Student: Which surface does this nanobody cover on its target, a C40 family peptidase from Micromonosporaceae?

Target: MVSFALAQVGKRYVYATSGPNTYDCSGLVAAAYAKVGIKLPHQSEQIAAKGRRVPSGQWMPGDVIHTSGHVAIYIGGGKMVEAANPSSGVRVAPVRGGTAYRFL

Starting nanobody: QVQLQESGGGLVQAGGSLRLSCAASGHISDNYAMGWFRQAPGKEREFVGAIFWDVGYTSYADSVKDRFTISRDNAKNTVYLEMNNLKPEDTAVYYCAAIRLGLGDISDPANADYWGQGTQVTVSS

Folding the sequences together gives this model.
Amino acid sequence: MVSFALAQVGKRYVYATSGPNTYDCSGLVAAAYAKVGIKLPHQSEQIAAKGRRVPSGQWMPGDVIHTSGHVAIYIGGGKMVEAANPSSGVRVAPVRGGTAYRFL
Amino acid sequence: QVQLQESGGGLVQAGGSLRLSCAASGHISDNYAMGWFRQAPGKEREFVGAIFWDVGYTSYADSVKDRFTISRDNAKNTVYLEMNNLKPEDTAVYYCAAIRLGLGDISDPANADYWGQGTQVTVSS
Repeated sequence: MVSFALAQVGKRYVYATSGPNTYDCSGLVAAAYAKVGIKLPHQSEQIAAKGRRVPSGQWMPGDVIHTSGHVAIYIGGGKMVEAANPSSGVRVAPVRGGTAYRFL
Repeated sequence: QVQLQESGGGLVQAGGSLRLSCAASGHISDNYAMGWFRQAPGKEREFVGAIFWDVGYTSYADSVKDRFTISRDNAKNTVYLEMNNLKPEDTAVYYCAAIRLGLGDISDPANADYWGQGTQVTVSS
């Protein structure tokens, strides 16, 4: 599912969408996890509430990084893939903080 | 504009190993995954695996997972395919491709902007 999220880099951010043409932050995460048969809610805080918290030293690619009102997918190396905002769209960015959650 | 050239193909015994190289002439932008496809006689070109150029993340087809490894050397502008425990069904022409991101599916050959000429890999039993 990480490769799916990365393949969406360059697509637009549109609020309340979950693909295939546009995504919002939780829409991208939900669409990526749907590829592996895991259904997540289309809402960032509800996603975090369903996950198991992961200590920062134990993050693995695929973990969901949550900050207030936002989720992204950790890809390793201190980086994440996210549907960031309308001006940036789907992109790779450095992790900006937050708490990781695992759904495996 | 990018040109891709594969090398390292050849004949190898079943269970053997082979390393393919794909040298790119020109700049590979962050908007690409560099991938490998293969085509056996009478079959469609199929996805083998890819590396996302900017982050180094790799993805593989199920049929080659755990046997094939993709890596890159940014200084040489080169992508590698290490193939281990080769089987006769791995016999094919192997193509390097630059696959444009943002089209949804890196395993779809229609999303590749650039292709190499191909290199033959033959695995004898």

Tutor: Numbering each chain sequentially, it covers the target's helix from Val2 to Gln8, the following loop around Val9, and strand residues Ile75 and Val92. The structures and binding effects we discuss all come from computer prediction, not laboratory measurement.

Student: In the binder's CDR2, Tyr57 rests against the target's Val2, Ser3 and Leu6. Is Y57F likely to make the binder stickier?

Tutor: No, likely less sticky, and no reliable docking emerges. Phenylalanine lacks only the hydroxyl, so that group may matter.

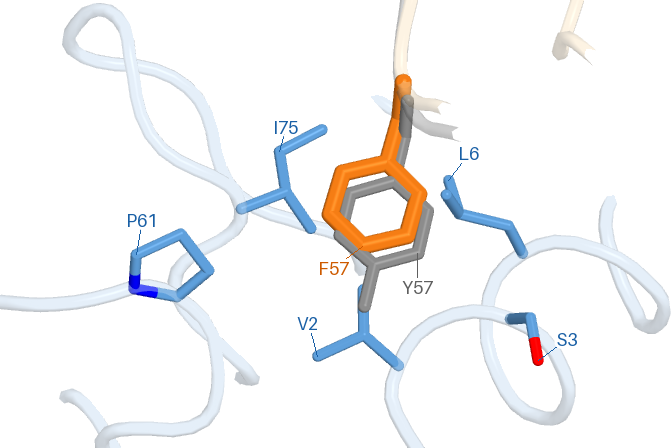
Y57F beside the target's Val2, Ser3 and Leu6, with the old side chain gray, the new orange and target residues blue. Only one of the repeated predictions is pictured each time, with dashes for its possible hydrogen bonds; the discussion ignores those that don't recur across predictions.

Student: Is Y57W, at that same contact, worse at binding than the running best?

Tutor: Yes, it is predicted to be worse, with an uncertain placement. An aromatic ring alone seems insufficient; tyrosine's shape and hydroxyl may both count.

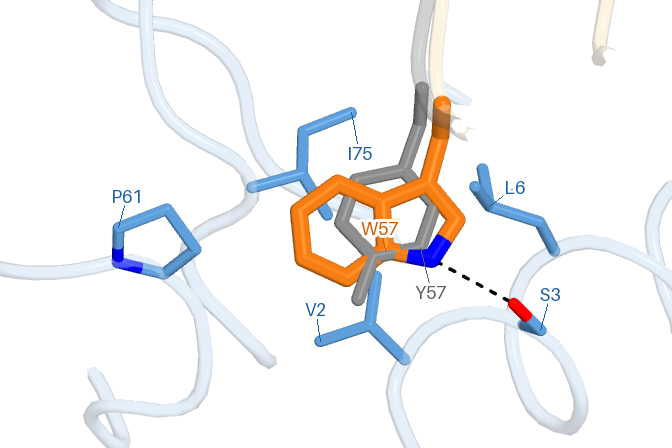
Y57W near the target's Val2, Ser3, Leu6, Pro61 and Ile75.

Student: The binder's Ala110, in CDR3, has no lasting target contact. How does A110R alter recognition?

Tutor: Predicted recognition worsens, and the binding mode becomes unclear. The contacts don't explain why.

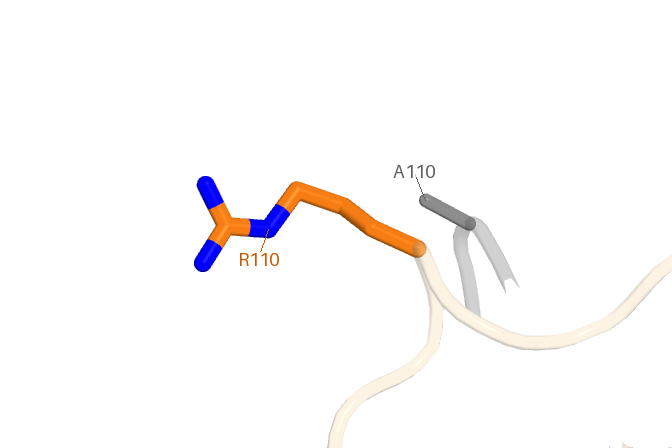
A110R, with no target residue close enough to draw.

Student: Phe52, in the binder's CDR2, lies against the target's Ser3 and Leu6. Does F52I bind more tightly or more loosely?

Tutor: More loosely, by prediction, with no dependable arrangement. Branched isoleucine probably cannot cover the helix as a flat ring does.

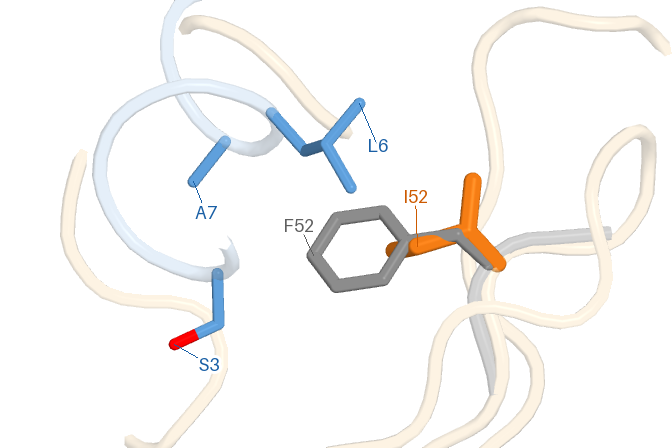
F52I, laid onto the earlier design's pose, beside the target's Ser3, Leu6 and Ala7.

Student: The binder's Ser59, also in CDR2, grazes the target's Ser3. Does S59G make a better binder?

Tutor: No, a worse one is predicted, without a settled position. Glycine may remove a useful polar partner for Ser3.

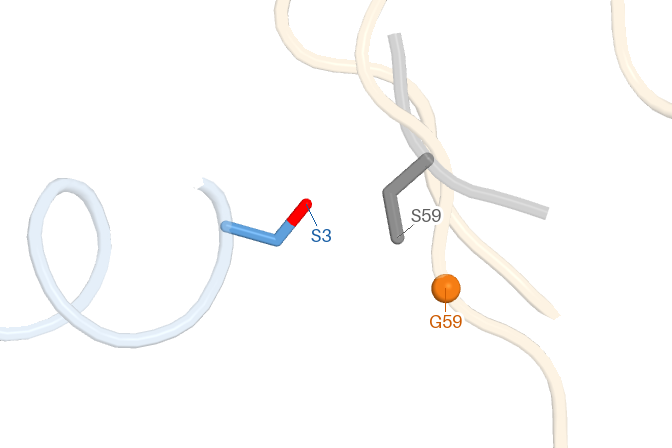
S59G beside the target's Ser3.

Student: Leu101, in the binder's CDR3, brushes the target's Leu6, Ala7 and Val9. Is L101V a gain or a loss?

Tutor: Seemingly a loss, as the predicted docking is unreliable. Shorter valine may not reach this nonpolar patch.

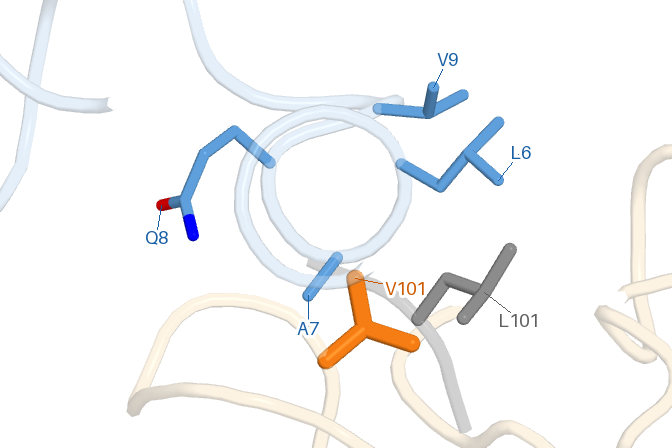
L101V near the target's Leu6, Ala7, Gln8 and Val9.

Student: The binder's Leu103, further along CDR3, lightly touches the target's Ala7 and Lys11. Is L103F likely to be stickier?

Tutor: No, likely less sticky, with its placement in doubt. The ring may be too bulky for this stretch of loop.

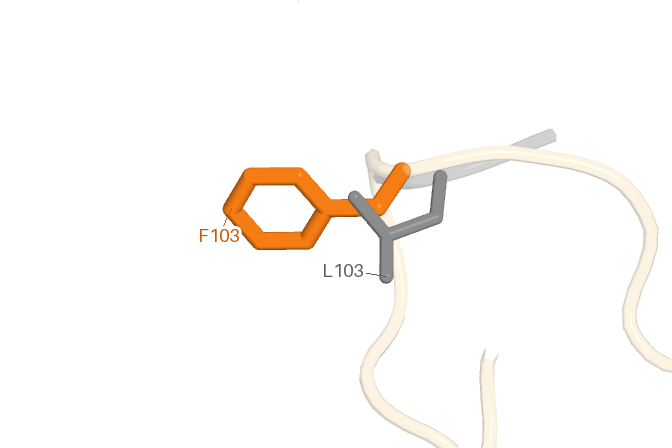
L103F, with no target residue within drawing range.

Student: Is F52M, replacing the binder's ring against target Ser3 and Leu6, worse than the running best?

Tutor: Yes, it is predicted to be worse, and no clear complex emerges. Methionine is hydrophobic too, but presumably lacks the rigid, broad face needed.

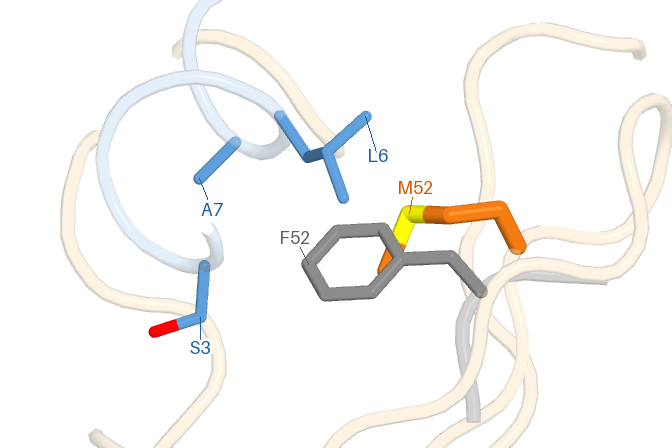
F52M beside the target's Ser3, Leu6 and Ala7.

Student: How does L103V alter recognition, given that binder leucine's light contact with target Ala7 and Lys11?

Tutor: Predicted recognition improves, making this candidate the running best. Val103 only skims Lys11, so added contact isn't the explanation. A compact, branched side chain may suit the loop's shape.

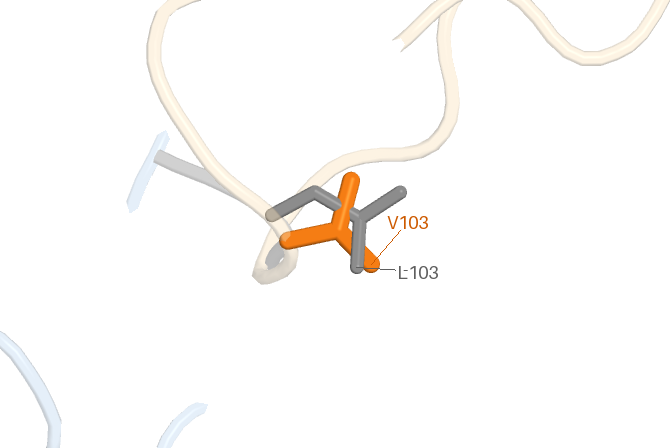
L103V, with no target residue near enough to show.

Student: In this running best, the binder's Gly104 in CDR3 grazes the target's Ala7. Does G104K bind more tightly or more loosely?

Tutor: Far more loosely, by prediction, with no trustworthy docking. A long, positive side chain may be unwelcome near the target's Lys11.

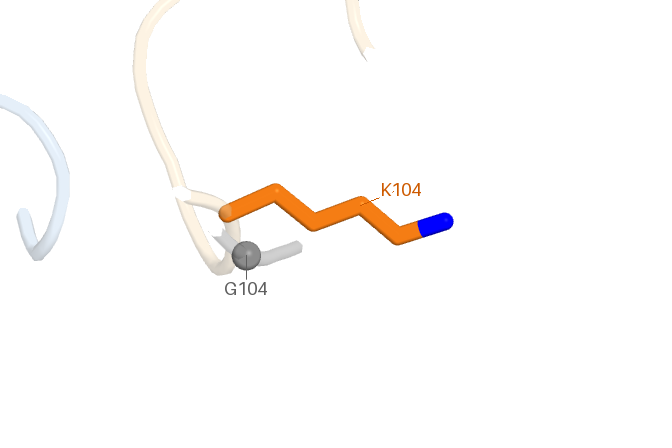
G104K, with no target residue close enough to draw.

Student: The binder's Phe52 still meets target Ser3 and Leu6. Does F52D make a better binder?

Tutor: No, a far worse one is predicted, with no settled placement. It probably trades hydrophobic cover for a charge that is costly to bury against Leu6.

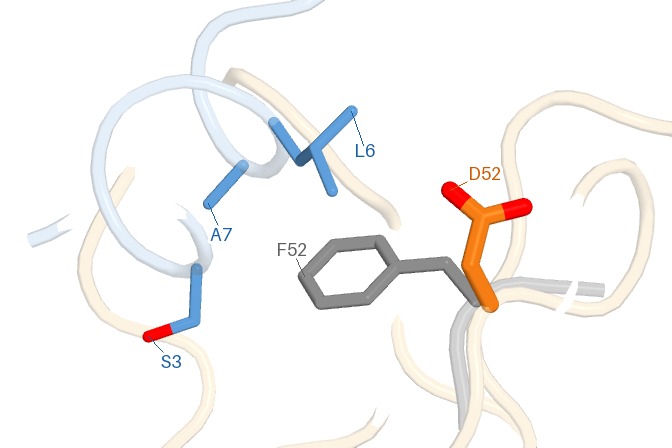
F52D, laid onto the earlier design's pose, near the target's Ser3, Leu6 and Ala7.

Student: Is L101F a gain or a loss, where the binder's leucine brushes target Leu6, Ala7 and Val9?

Tutor: Seemingly a large loss, with an uncertain predicted complex. Since both smaller valine and larger phenylalanine lose, leucine's size and shape appear to matter.

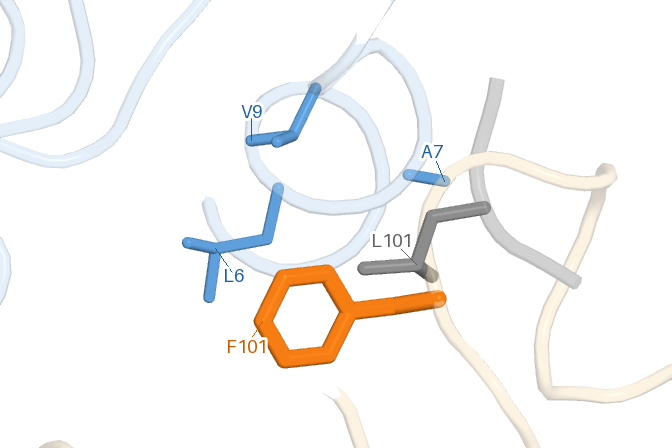
L101F beside the target's Leu6, Ala7 and Val9.

Student: Is F52S likely to be stickier than the binder's phenylalanine against target Ser3 and Leu6?

Tutor: No, likely far less sticky, and its position is unresolved. Small, polar serine presumably leaves Leu6 poorly covered.

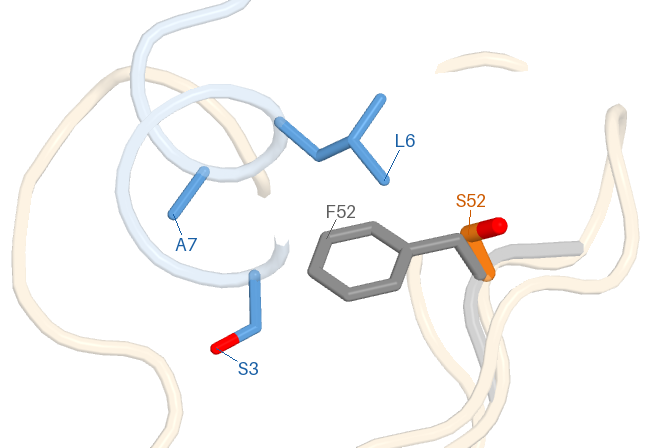
F52S, laid onto the earlier design's pose, by the target's Ser3, Leu6 and Ala7.

Student: The binder's Asp113, in CDR3, makes no consistent target contact. Is D113K worse than the running best?

Tutor: Yes, it is predicted to be worse, without reliable docking. Contacts offer no explanation, though reversing the charge might disturb the loop.

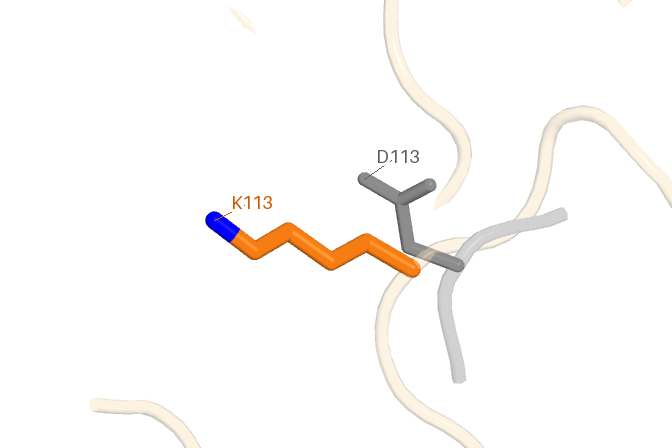
D113K, with no target residue within drawing range.

Student: The binder's Ser59 hydrogen-bonds to the target's Ser3 in the running best. How does S59D alter recognition?

Tutor: Predicted recognition improves, and S59D joins L103V in the running best. Asp59 keeps the hydrogen bond and also presses against Ser3, while the binder's Leu101 settles onto target Val9. A carboxylate accepts hydrogen bonds well and may suit the positive, amino-terminal end of the helix.

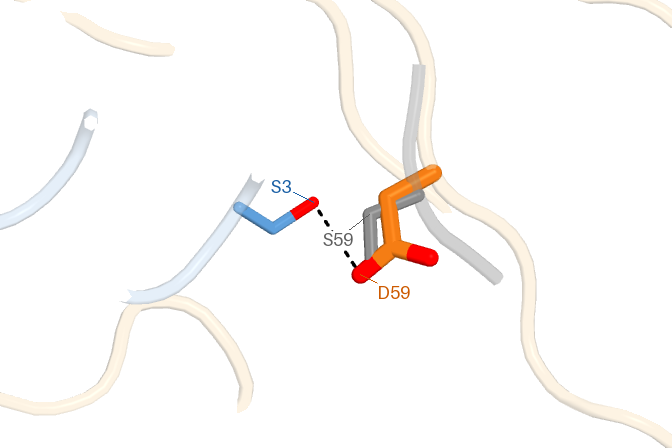
S59D beside the target's Ser3.

Student: The binder's Gly104 still just touches target Ala7. Does G104V bind more tightly or more loosely?

Tutor: Neither; it is predicted to bind about as well, so it isn't kept. Val104 skims the target's Phe4, Gln8, Lys11 and Pro20, and the binder's Val103 backbone gains hydrogen bonds to Ala7's backbone and to Gln8. A compact, uncharged side chain seems tolerated, but these contacts bring no clear benefit.

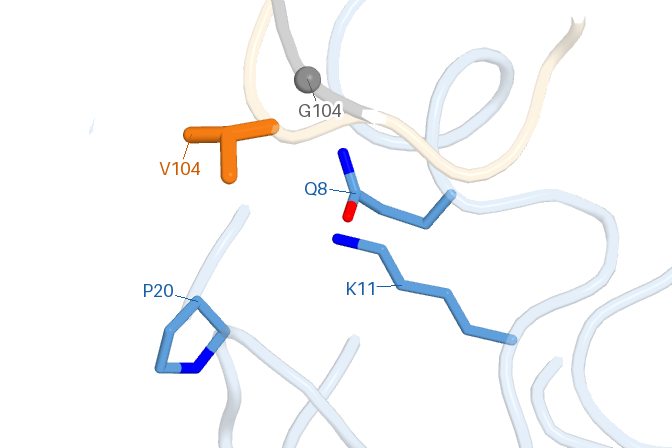
G104V near the target's Gln8, Lys11 and Pro20.

Student: Does G104P, replacing that same glycine by target Ala7, make a better binder?

Tutor: Yes, it is predicted to, and it becomes the running best. Pro104 brushes the target's Phe4, Gln8 and Lys11, and the binder's Val103 gains the same backbone hydrogen bonds. Valine at 104 produced those too, so proline's advantage may lie in stiffening the loop in a shape suited to binding.

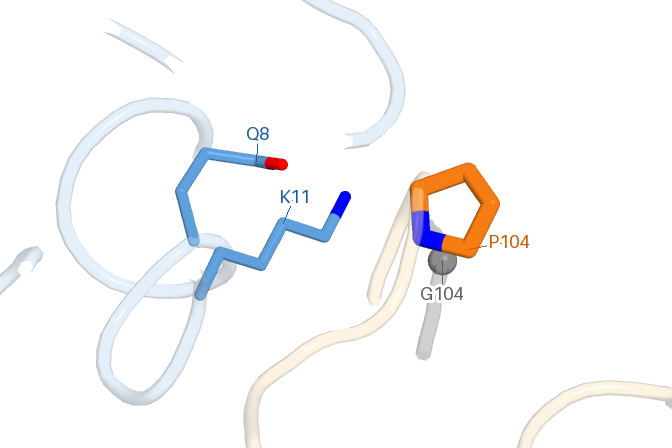
G104P near the target's Gln8 and Lys11.

Student: Which candidate is best overall?

Tutor: The one carrying S59D, L103V and G104P. It is predicted to bind far better than the starting nanobody, with a confidently modelled interface.

Final nanobody: QVQLQESGGGLVQAGGSLRLSCAASGHISDNYAMGWFRQAPGKEREFVGAIFWDVGYTDYADSVKDRFTISRDNAKNTVYLEMNNLKPEDTAVYYCAAIRLGVPDISDPANADYWGQGTQVTVSS

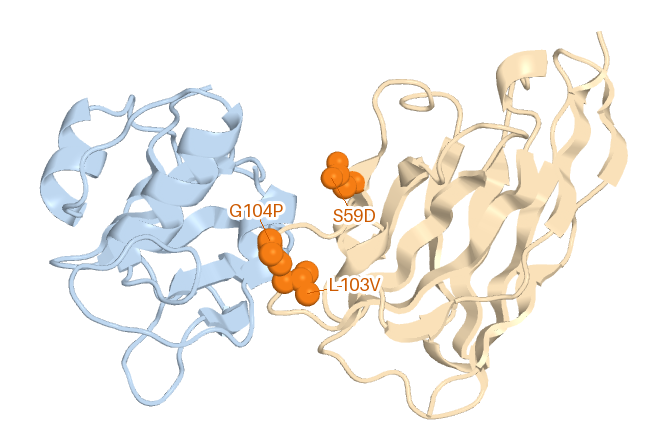
The whole final complex, with the target pale blue, the binder pale orange and side chains that differ from the start as orange spheres.

Student: So what does this target want from a binder?

Tutor: The predictions favor hydrophobic cover over the target's first helix, with hydrogen bonds at either end. In CDR2, that means Phe52 against target Ser3 and Leu6, Tyr57 against Val2, Ser3 and Leu6, and Asp59 hydrogen-bonded to Ser3. The binder's Val55 covers target Leu6, Ile75 and Val92, though no substitution tests it.

In CDR3, they favor Leu101 against target Val9, compact Val103 and rigid Pro104. The backbone does much of the polar work: the binder's Gly102 bonds to the backbone of target Ala7 and Val9, and its Val103 to Ala7 and Gln8.

On the binder, they argue against nonaromatic residues at 52, phenylalanine or tryptophan at 57, glycine at 59, resizing Leu101 and a bulky ring at 103. They also disfavor adding positive charge at 104, 110 or 113, even though the latter two have no steady contact with the target.